# Pairing with a strand: reworking a nanobody against an NfeD-like domain

The target is an NfeD-like C-terminal domain-containing protein from unclassified Cyanobacteriota. The binder is a nanobody of 124 residues, numbered sequentially along the chain.

Target sequence: MMMLLPKTNSLDYAIVDKPIALHQPGRIKYQGTYWKAALADPSCERIEVGESVRVVDRQGITLLVTPVSFESV

Starting nanobody: QVQLQESGGGLVQTGGSLRLSCKASGRTSGIDYTAWSRQAPGKQREFVASIDMSDGSTYYSGSVKGRFTVSRDNAKETVYLQMNDLKPEDSAVYYCAAIEERYRGGRLIAIFYWGRGTQVTVSS

Predicted complex (target, then binder):
Amino acid sequence: MMMLLPKTNSLDYAIVDKPIALHQPGRIKYQGTYWKAALADPSCERIEVGESVRVVDRQGITLLVTPVSFESV
Amino acid sequence: QVQLQESGGGLVQTGGSLRLSCKASGRTSGIDYTAWSRQAPGKQREFVASIDMSDGSTYYSGSVKGRFTVSRDNAKETVYLQMNDLKPEDSAVYYCAAIEERYRGGRLIAIFYWGRGTQVTVSS
């Protein structure tokens, strides 16, 4: 096993629990609880359940996220 | 690329302390976070603690908060994990990782560079 990801969201990473689309907020599991989440950048049109995101900002009760891919060297 | 070497592991009794070191060499520019993880036999690797290399902010798992402290010495290219009040359940191989984040087409790529690990054994 060459790559292991952190299991917590302490690096501002989270897992999508309800799909996030342009103009349609979804939900992420972040820091042990669920948060409403929206796309931070419109060039990403959709993030599916189970995908990883980075929390990049917050607007009220909604977290702004960008999708993230992990690589191990 | 960046290479990491952990040290400072060993055998310690319950209630004792150890300080682990994660020394970085090679290309260290561009590293956004350094993290400590651990893996006990038969268990999945779990997050322990991390430090944001830009501003020094630290983060801890609930199981170690209040007992472990992560810190850094930029001049020595070293990140430390001070482990106090050690318990048998802290026994594991401890790994450090350097994390580089890059944007590519609206997607963030998080690149992990892992050390080889150092064994910590806490006896009762």

Every structure and every binding outcome here is computed from modeled complexes of target and binder; none was measured.

The starting nanobody leans mainly on its long CDR3. The backbones of binder residues L108, A110 and F112 pair with the target strand running from T66 to V73, much as neighboring strands do in a sheet. Around that pairing, binder R107 forms a salt bridge with target E51, and binder E101 forms one with target R54. Binder Y33 and I99 rest against target L11, while F47 and Y59 lie against target S10. Each round below changes the current reference, the best design so far, and is compared with it.

## Round 1: I111->N

The mutation I111->N in CDR3 is predicted to weaken binding, so the starting design remains the reference. In that design, binder I111 makes only light contact with target E71 and V73, at the far end of the paired strand. With N111, the model no longer places this residue reliably against the target. A polar amide is probably a poorer neighbor for V73 than an aliphatic side chain.

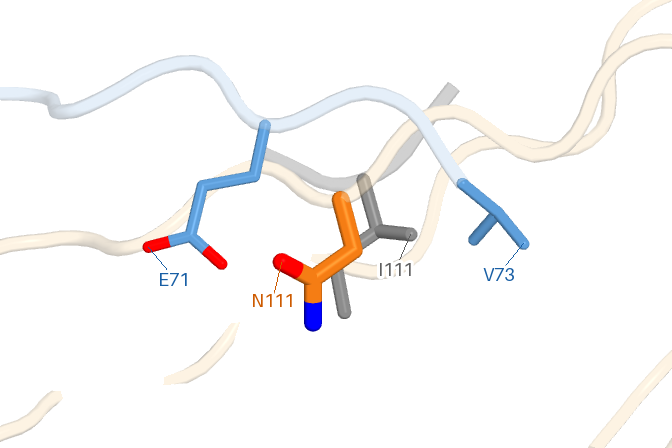
Close-up of I111->N beside target E71 and V73, with the old side chain in gray, the new one in orange and the target residues in blue. Here and below, any dashes link polar atoms that lie close in one sampled model; the description keeps to bonds found in a majority of the models.

## Round 2: E101->D and I111->Y

Together, E101->D and I111->Y are predicted to impair binding, and the reference stays put. Binder E101 holds a salt bridge with target R54 and a hydrogen bond to target Y13; I111 again offers only light contact with E71 and V73. Neither replacement is placed with confidence. Aspartate keeps the negative charge on a shorter side chain, which may reach R54 less well, but the pair cannot be separated.

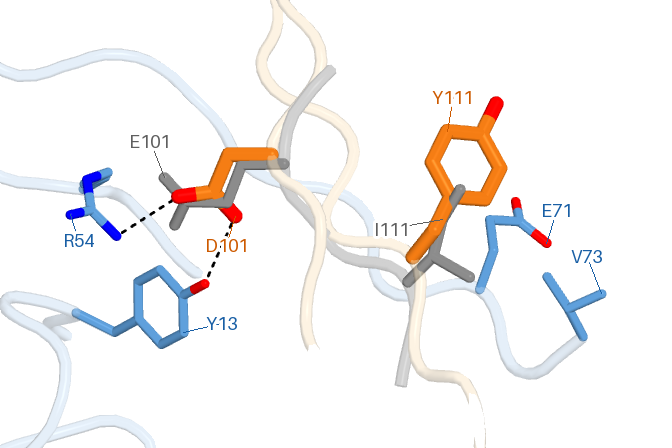
Close-up of E101->D and I111->Y, with target Y13, R54, E71 and V73.

## Round 3: L108->I and I109->Y

Predicted binding improves with L108->I and I109->Y, and this double mutant becomes the reference. Both residues sit in the stretch of CDR3 that runs along the target strand. I108 keeps the backbone pairing with target P67 and S69 and the contacts with R54 and V68, and it adds T66. At 109, the side chain moves from target E71 to S69. Binder E101 no longer lies against R54. A larger aromatic side chain at 109 may cover more of the strand, though the two mutations share the credit.

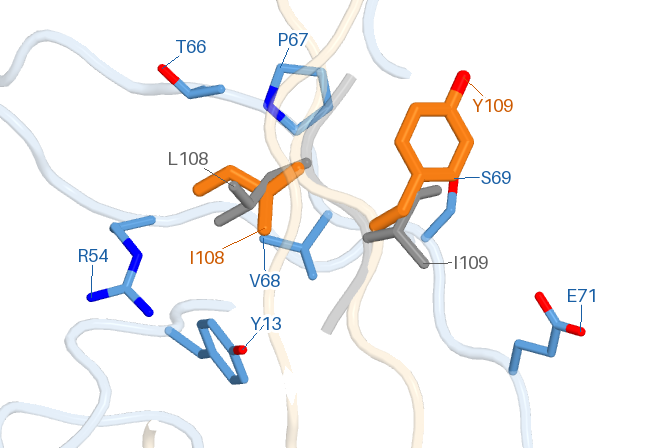
Close-up of L108->I and I109->Y along the target strand, including T66, V68, S69 and E71.

## Round 4: Y33->L and F112->N

The pair Y33->L in CDR1 and F112->N in CDR3 is predicted to weaken binding severely, so it is not carried forward. Binder Y33 had rested on target L11 and hydrogen-bonded to R54; L33 only grazes P6, N9 and S10. At 112, the backbone pairing with target E71 and V73 survives, but the contact with F70 disappears. Replacing an aromatic ring with a small polar group beside F70 likely costs nonpolar contact. How much of the damage belongs to each mutation is unknown.

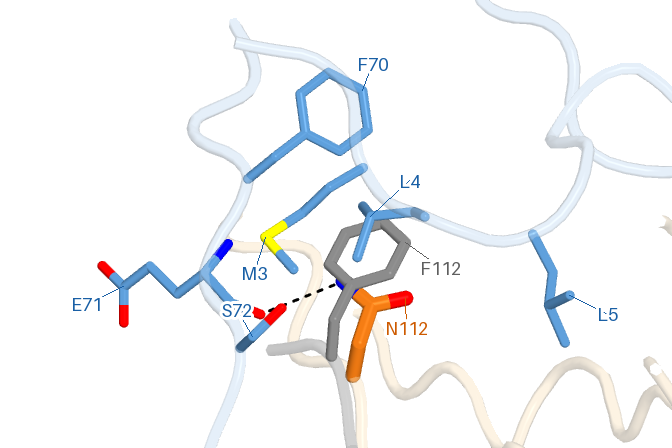
Close-up of F112->N near target L4, L5, F70 and E71.

## Round 5: G105->K

The mutation G105->K leaves predicted binding about where it was, and the reference is unchanged. Residue 105 lies at the tip of CDR3, where glycine and lysine alike touch target S43 and C44 only lightly. The added length and positive charge find no new partner in the model, which fits the flat result.

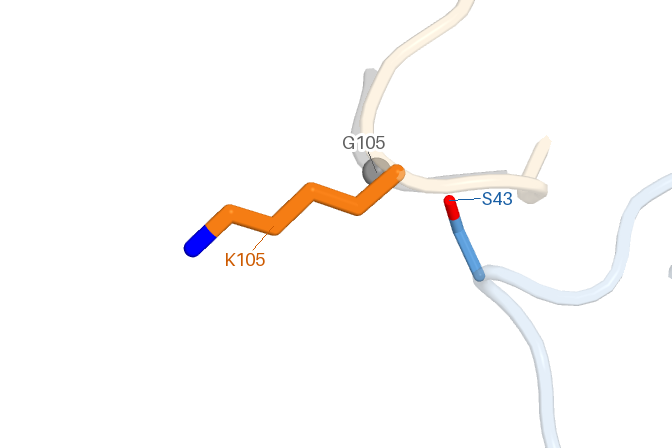
Close-up of G105->K beside target S43.

## Round 6: Y59->L and R107->K

With Y59->L in CDR2 and R107->K in CDR3, predicted binding hardly changes, and the reference stays. Binder Y59 had lain against target T8, N9 and S10; L59 turns to L11 instead. K107 loses the modeled salt bridge with target E51 and the hydrogen bond to S69, yet rests along P67, V68 and S69. Lysine keeps the positive charge near E51, which may soften the loss. Elsewhere, binder E101 regains R54 and F112 reaches Y13, while Y109 gives up S69.

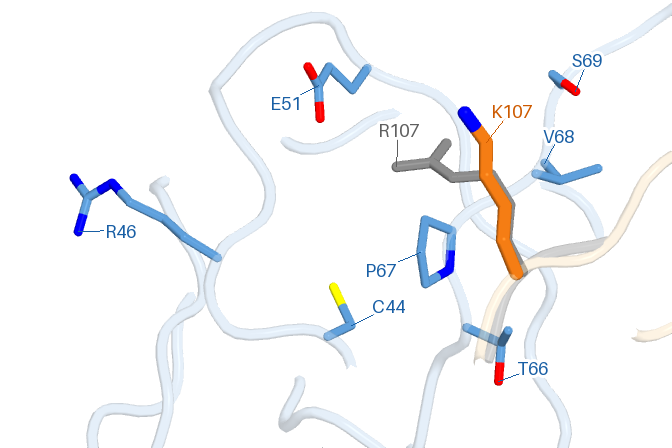
Close-up of R107->K with target E51, P67, V68 and S69.

## Round 7: Y59->F

Removing one hydroxyl group, Y59->F, makes little difference to predicted binding; the reference holds. The phenylalanine still lies against target N9 and S10 but drops T8, while binder Y33 picks up contact with R54. The tyrosine hydroxyl therefore seems to matter little at this edge of the interface.

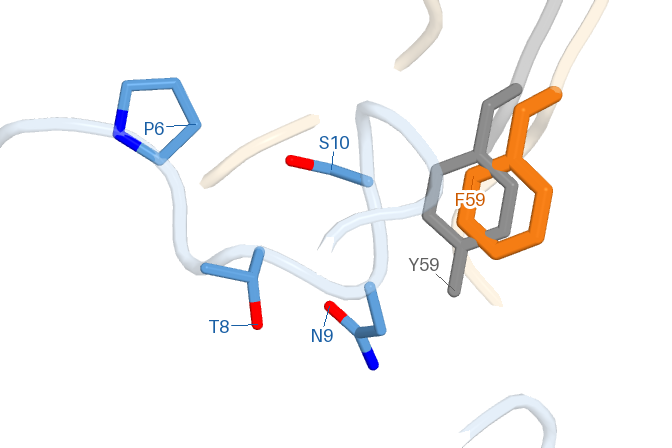
Close-up of Y59->F beside target P6, T8, N9 and S10.

## Round 8: G105->K and F112->Y

The combination of G105->K and F112->Y is predicted to strengthen binding and becomes the new reference. K105 still brushes target S43 and C44. Y112 keeps both the contact with target F70 and the backbone pairing with E71 and V73. Since K105 alone was neutral on this same background, the gain points to Y112 or to the two acting together. The listed contacts do not explain it.

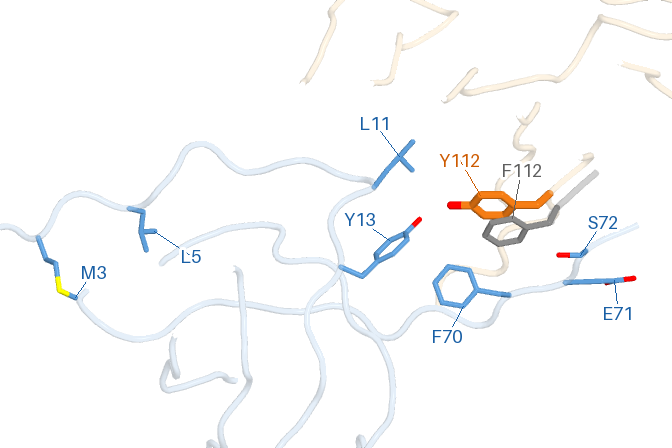
Close-up of F112->Y near target Y13, F70 and E71.

## Round 9: Y59->R and Y113->N

Swapping in Y59->R and Y113->N gives roughly equal predicted binding, so neither is carried forward. Binder Y59 had rested on target T8 and N9, whereas R59 only skims N9. N113 remains against target V73, as Y113 was, and binder A110 gains contact with F70. CDR2 position 59 again appears tolerant, although a paired mutation could hide opposing effects.

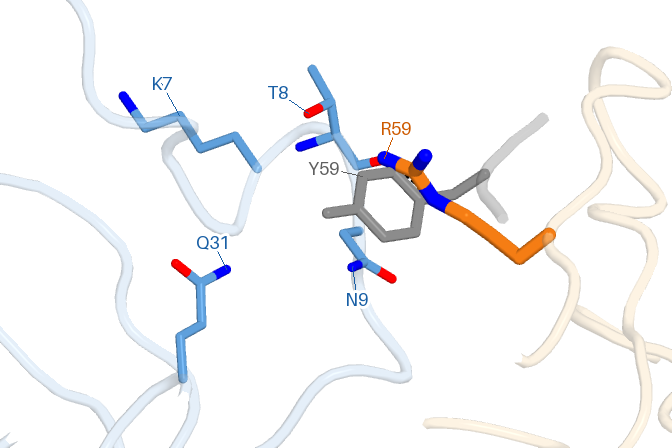
Close-up of Y59->R with target K7, T8, N9 and Q31.

## Round 10: Y33->K and R107->L

Predicted binding drops sharply with Y33->K and R107->L, and the reference is kept. Before the change, binder Y33 rests on target L11, and R107 holds the salt bridge with E51, the hydrogen bond to S69 and the contact with P67. Neither new side chain is confidently placed. Leucine cannot answer the negative charge of E51, and lysine puts a charge where an aromatic ring met a leucine; either could contribute.

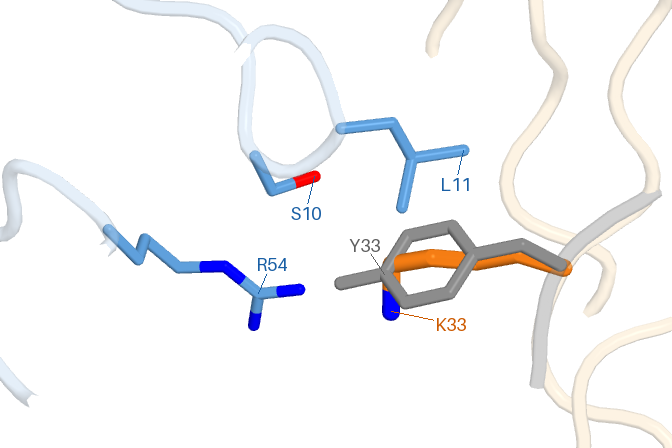
Close-up of Y33->K, laid onto the earlier design's pose, with target S10, L11 and R54.

## Round 11: A35->F and A110->R

The mutations A35->F and A110->R are predicted to impair binding badly, leaving the reference in place. Binder A35, in CDR1, lightly touches target L11, and A110 pairs through its backbone with target S69 and E71. Both replacements are far larger, and neither is modeled with confidence. A long, charged side chain at 110 may sit poorly so close to the paired strand, but A35->F could be equally responsible.

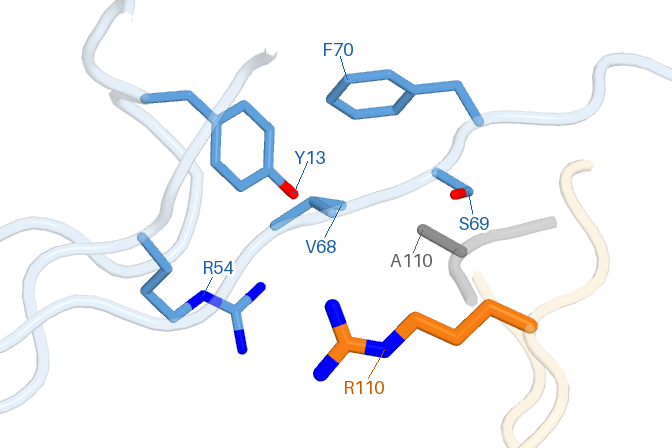
Close-up of A110->R, laid onto the earlier design's pose, with target Y13, V68, S69 and F70.

## Round 12: R107->V and Y112->F

Together, R107->V and Y112->F are predicted to weaken binding by a large margin, so the reference does not move. V107 keeps contact with target P67 but loses the salt bridge with E51 and the hydrogen bond to S69. F112 retains the contact with F70 and the backbone pairing with E71 and V73. Binder Y59 also leaves N9. The lost charge opposite E51 is the likelier cause, though this round does not isolate it.

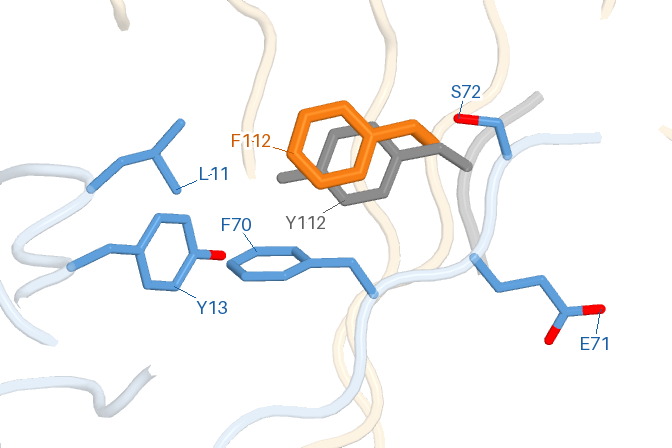
Close-up of Y112->F beside target L11, Y13, F70 and E71.

## Round 13: Y59->A and A110->I

Binding is predicted to improve with Y59->A and A110->I, which together form the new reference. A59 has no lasting contact with the target, while I110 keeps the backbone pairing with S69 and E71 and adds contact with F70. The binder also settles differently: F47 now meets target P6, and Y112 and W114 meet L4, while Y33, F47 and S50 all leave L11. An aliphatic side chain at 110 plausibly suits F70, but the shift and the paired mutation blur the credit.

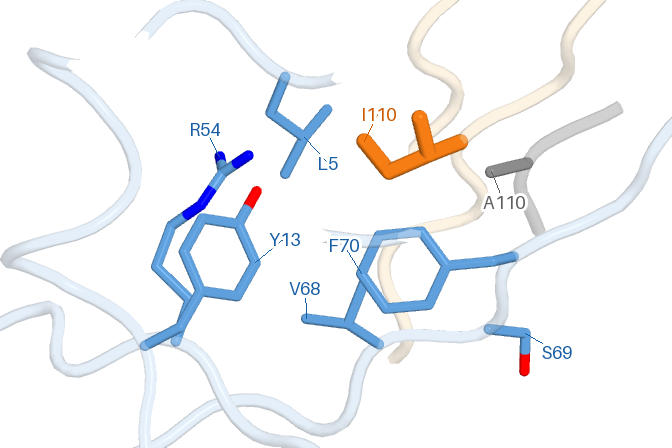
Close-up of A110->I with target Y13, V68, S69 and F70.

## Round 14: I108->L

Restoring the original residue, I108->L, yields nearly the same predicted binding, and I108 stays in the reference. L108 keeps target R54 and V68 and the backbone pairing with P67 and S69, but loses T66; binder F47 loses P6. Leucine and isoleucine are similar in size and equally nonpolar, which fits so small an effect.

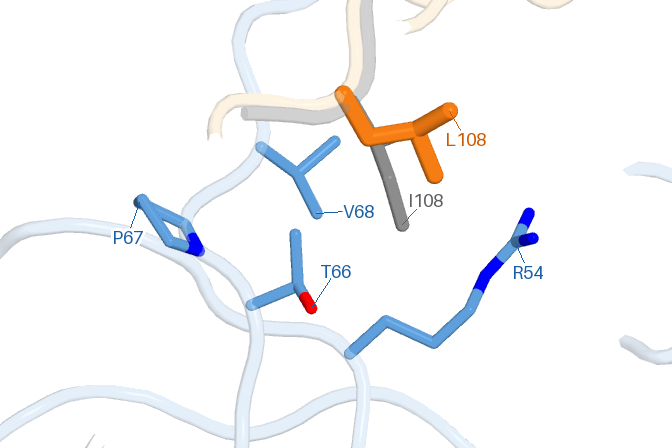
Close-up of I108->L with target R54, T66, P67 and V68.

## Round 15: Y113->K

The mutation Y113->K is predicted to impair binding, so Y113 is retained. K113 still lies against target V73, and binder I111 gains contact there, but binder W114 loses its hydrogen bond to S72. A charged side chain is probably less at home beside V73 than a largely nonpolar ring.

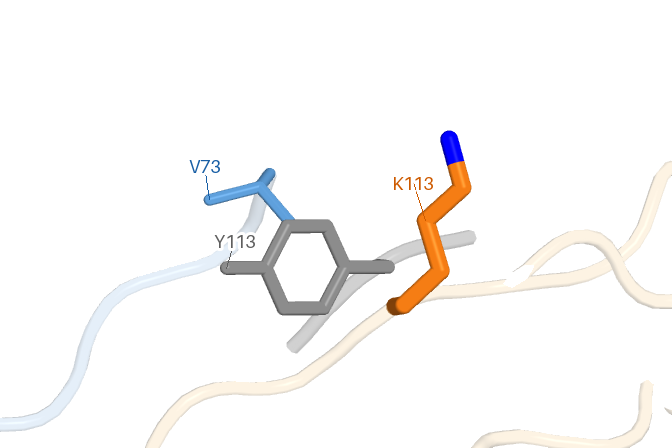
Close-up of Y113->K beside target V73.

## Round 16: Y112->F

Made alone, Y112->F is predicted to strengthen binding and becomes the reference. Y112 had touched target L4; F112 reaches M1, L4 and L5 while keeping the backbone pairing with E71 and V73. Binder F47 also gains L4, and I99 gains L5. In this shifted pose, a ring without a hydroxyl likely suits the nonpolar cluster better.

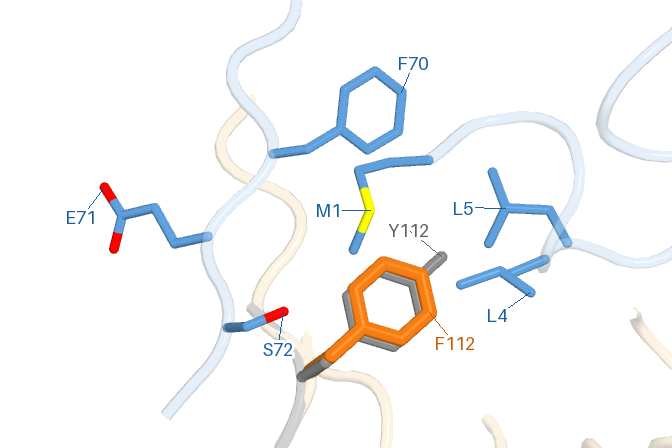
Close-up of Y112->F among target M1, L4, L5 and F70.

## Round 17: Y109->I and I110->A

The double mutation Y109->I and I110->A is predicted to weaken binding greatly, and the reference stands. I109 turns from target S69 to E71. A110 keeps its backbone pairing and F70 but gives up Y13 and V68. The pose moves too: binder Y33 returns to L11 and R54, F47 goes back to S10, and contacts with L4, L5 and P6 are lost. Less nonpolar surface at 110 may contribute, but the two mutations are not separated.

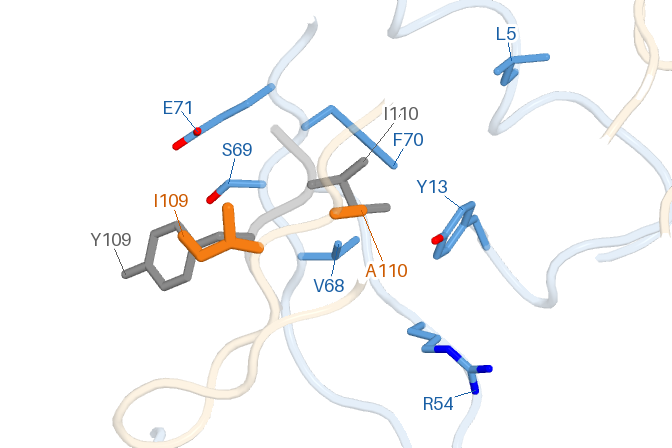
Close-up of Y109->I and I110->A with target Y13, V68, S69, F70 and E71.

## The resulting design

The best design overall is the reference set in Round 16. It differs from the start by Y59->A, G105->K, L108->I, I109->Y and A110->I, with position 112 back to its original phenylalanine. Its predicted binding is far stronger than the starting design's.

Best nanobody: QVQLQESGGGLVQTGGSLRLSCKASGRTSGIDYTAWSRQAPGKQREFVASIDMSDGSTAYSGSVKGRFTVSRDNAKETVYLQMNDLKPEDSAVYYCAAIEERYRKGRIYIIFYWGRGTQVTVSS

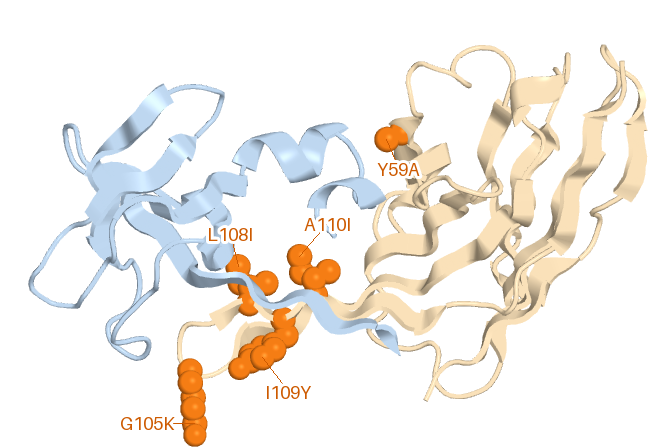
The whole complex, with the target in pale blue, the binder in pale orange and the side chains that differ from the start as orange spheres.

## What this target wants from a binder

The predictions favor a CDR3 that pairs, backbone to backbone, with the target strand from P67 to V73. In the best design, binder residues 108, 110 and 112 carry that pairing, and their side chains add nonpolar contact. Position 108 accepts isoleucine or leucine. Position 110 seems to favor isoleucine, which reaches target Y13, V68 and F70, though its mutations always came in pairs. Position 112 wants an aromatic ring: tyrosine served in the earlier pose, phenylalanine in the later one against M1, L4 and L5. Tyrosine at 109 belongs to a winning pair, but its own share is unproven.

Charge matters beside the strand. A positive side chain at 107 suits target E51; both mutations to an uncharged residue there accompanied large predicted losses, while lysine was tolerated in a pair. Keeping glutamate at 101, opposite target R54, is sensible, though its only test was confounded.

At 113, a lysine is best avoided beside V73. Isoleucine at 111 is the safer choice, since asparagine did worse alone and tyrosine did worse in a pair. Positions 59 and 105 look permissive and are poor places to seek large gains. Finally, the pose itself can move: the best predictions come when framework F47 and W114, together with I99 and F112, gather around the target's nonpolar residues near L4, rather than around L11.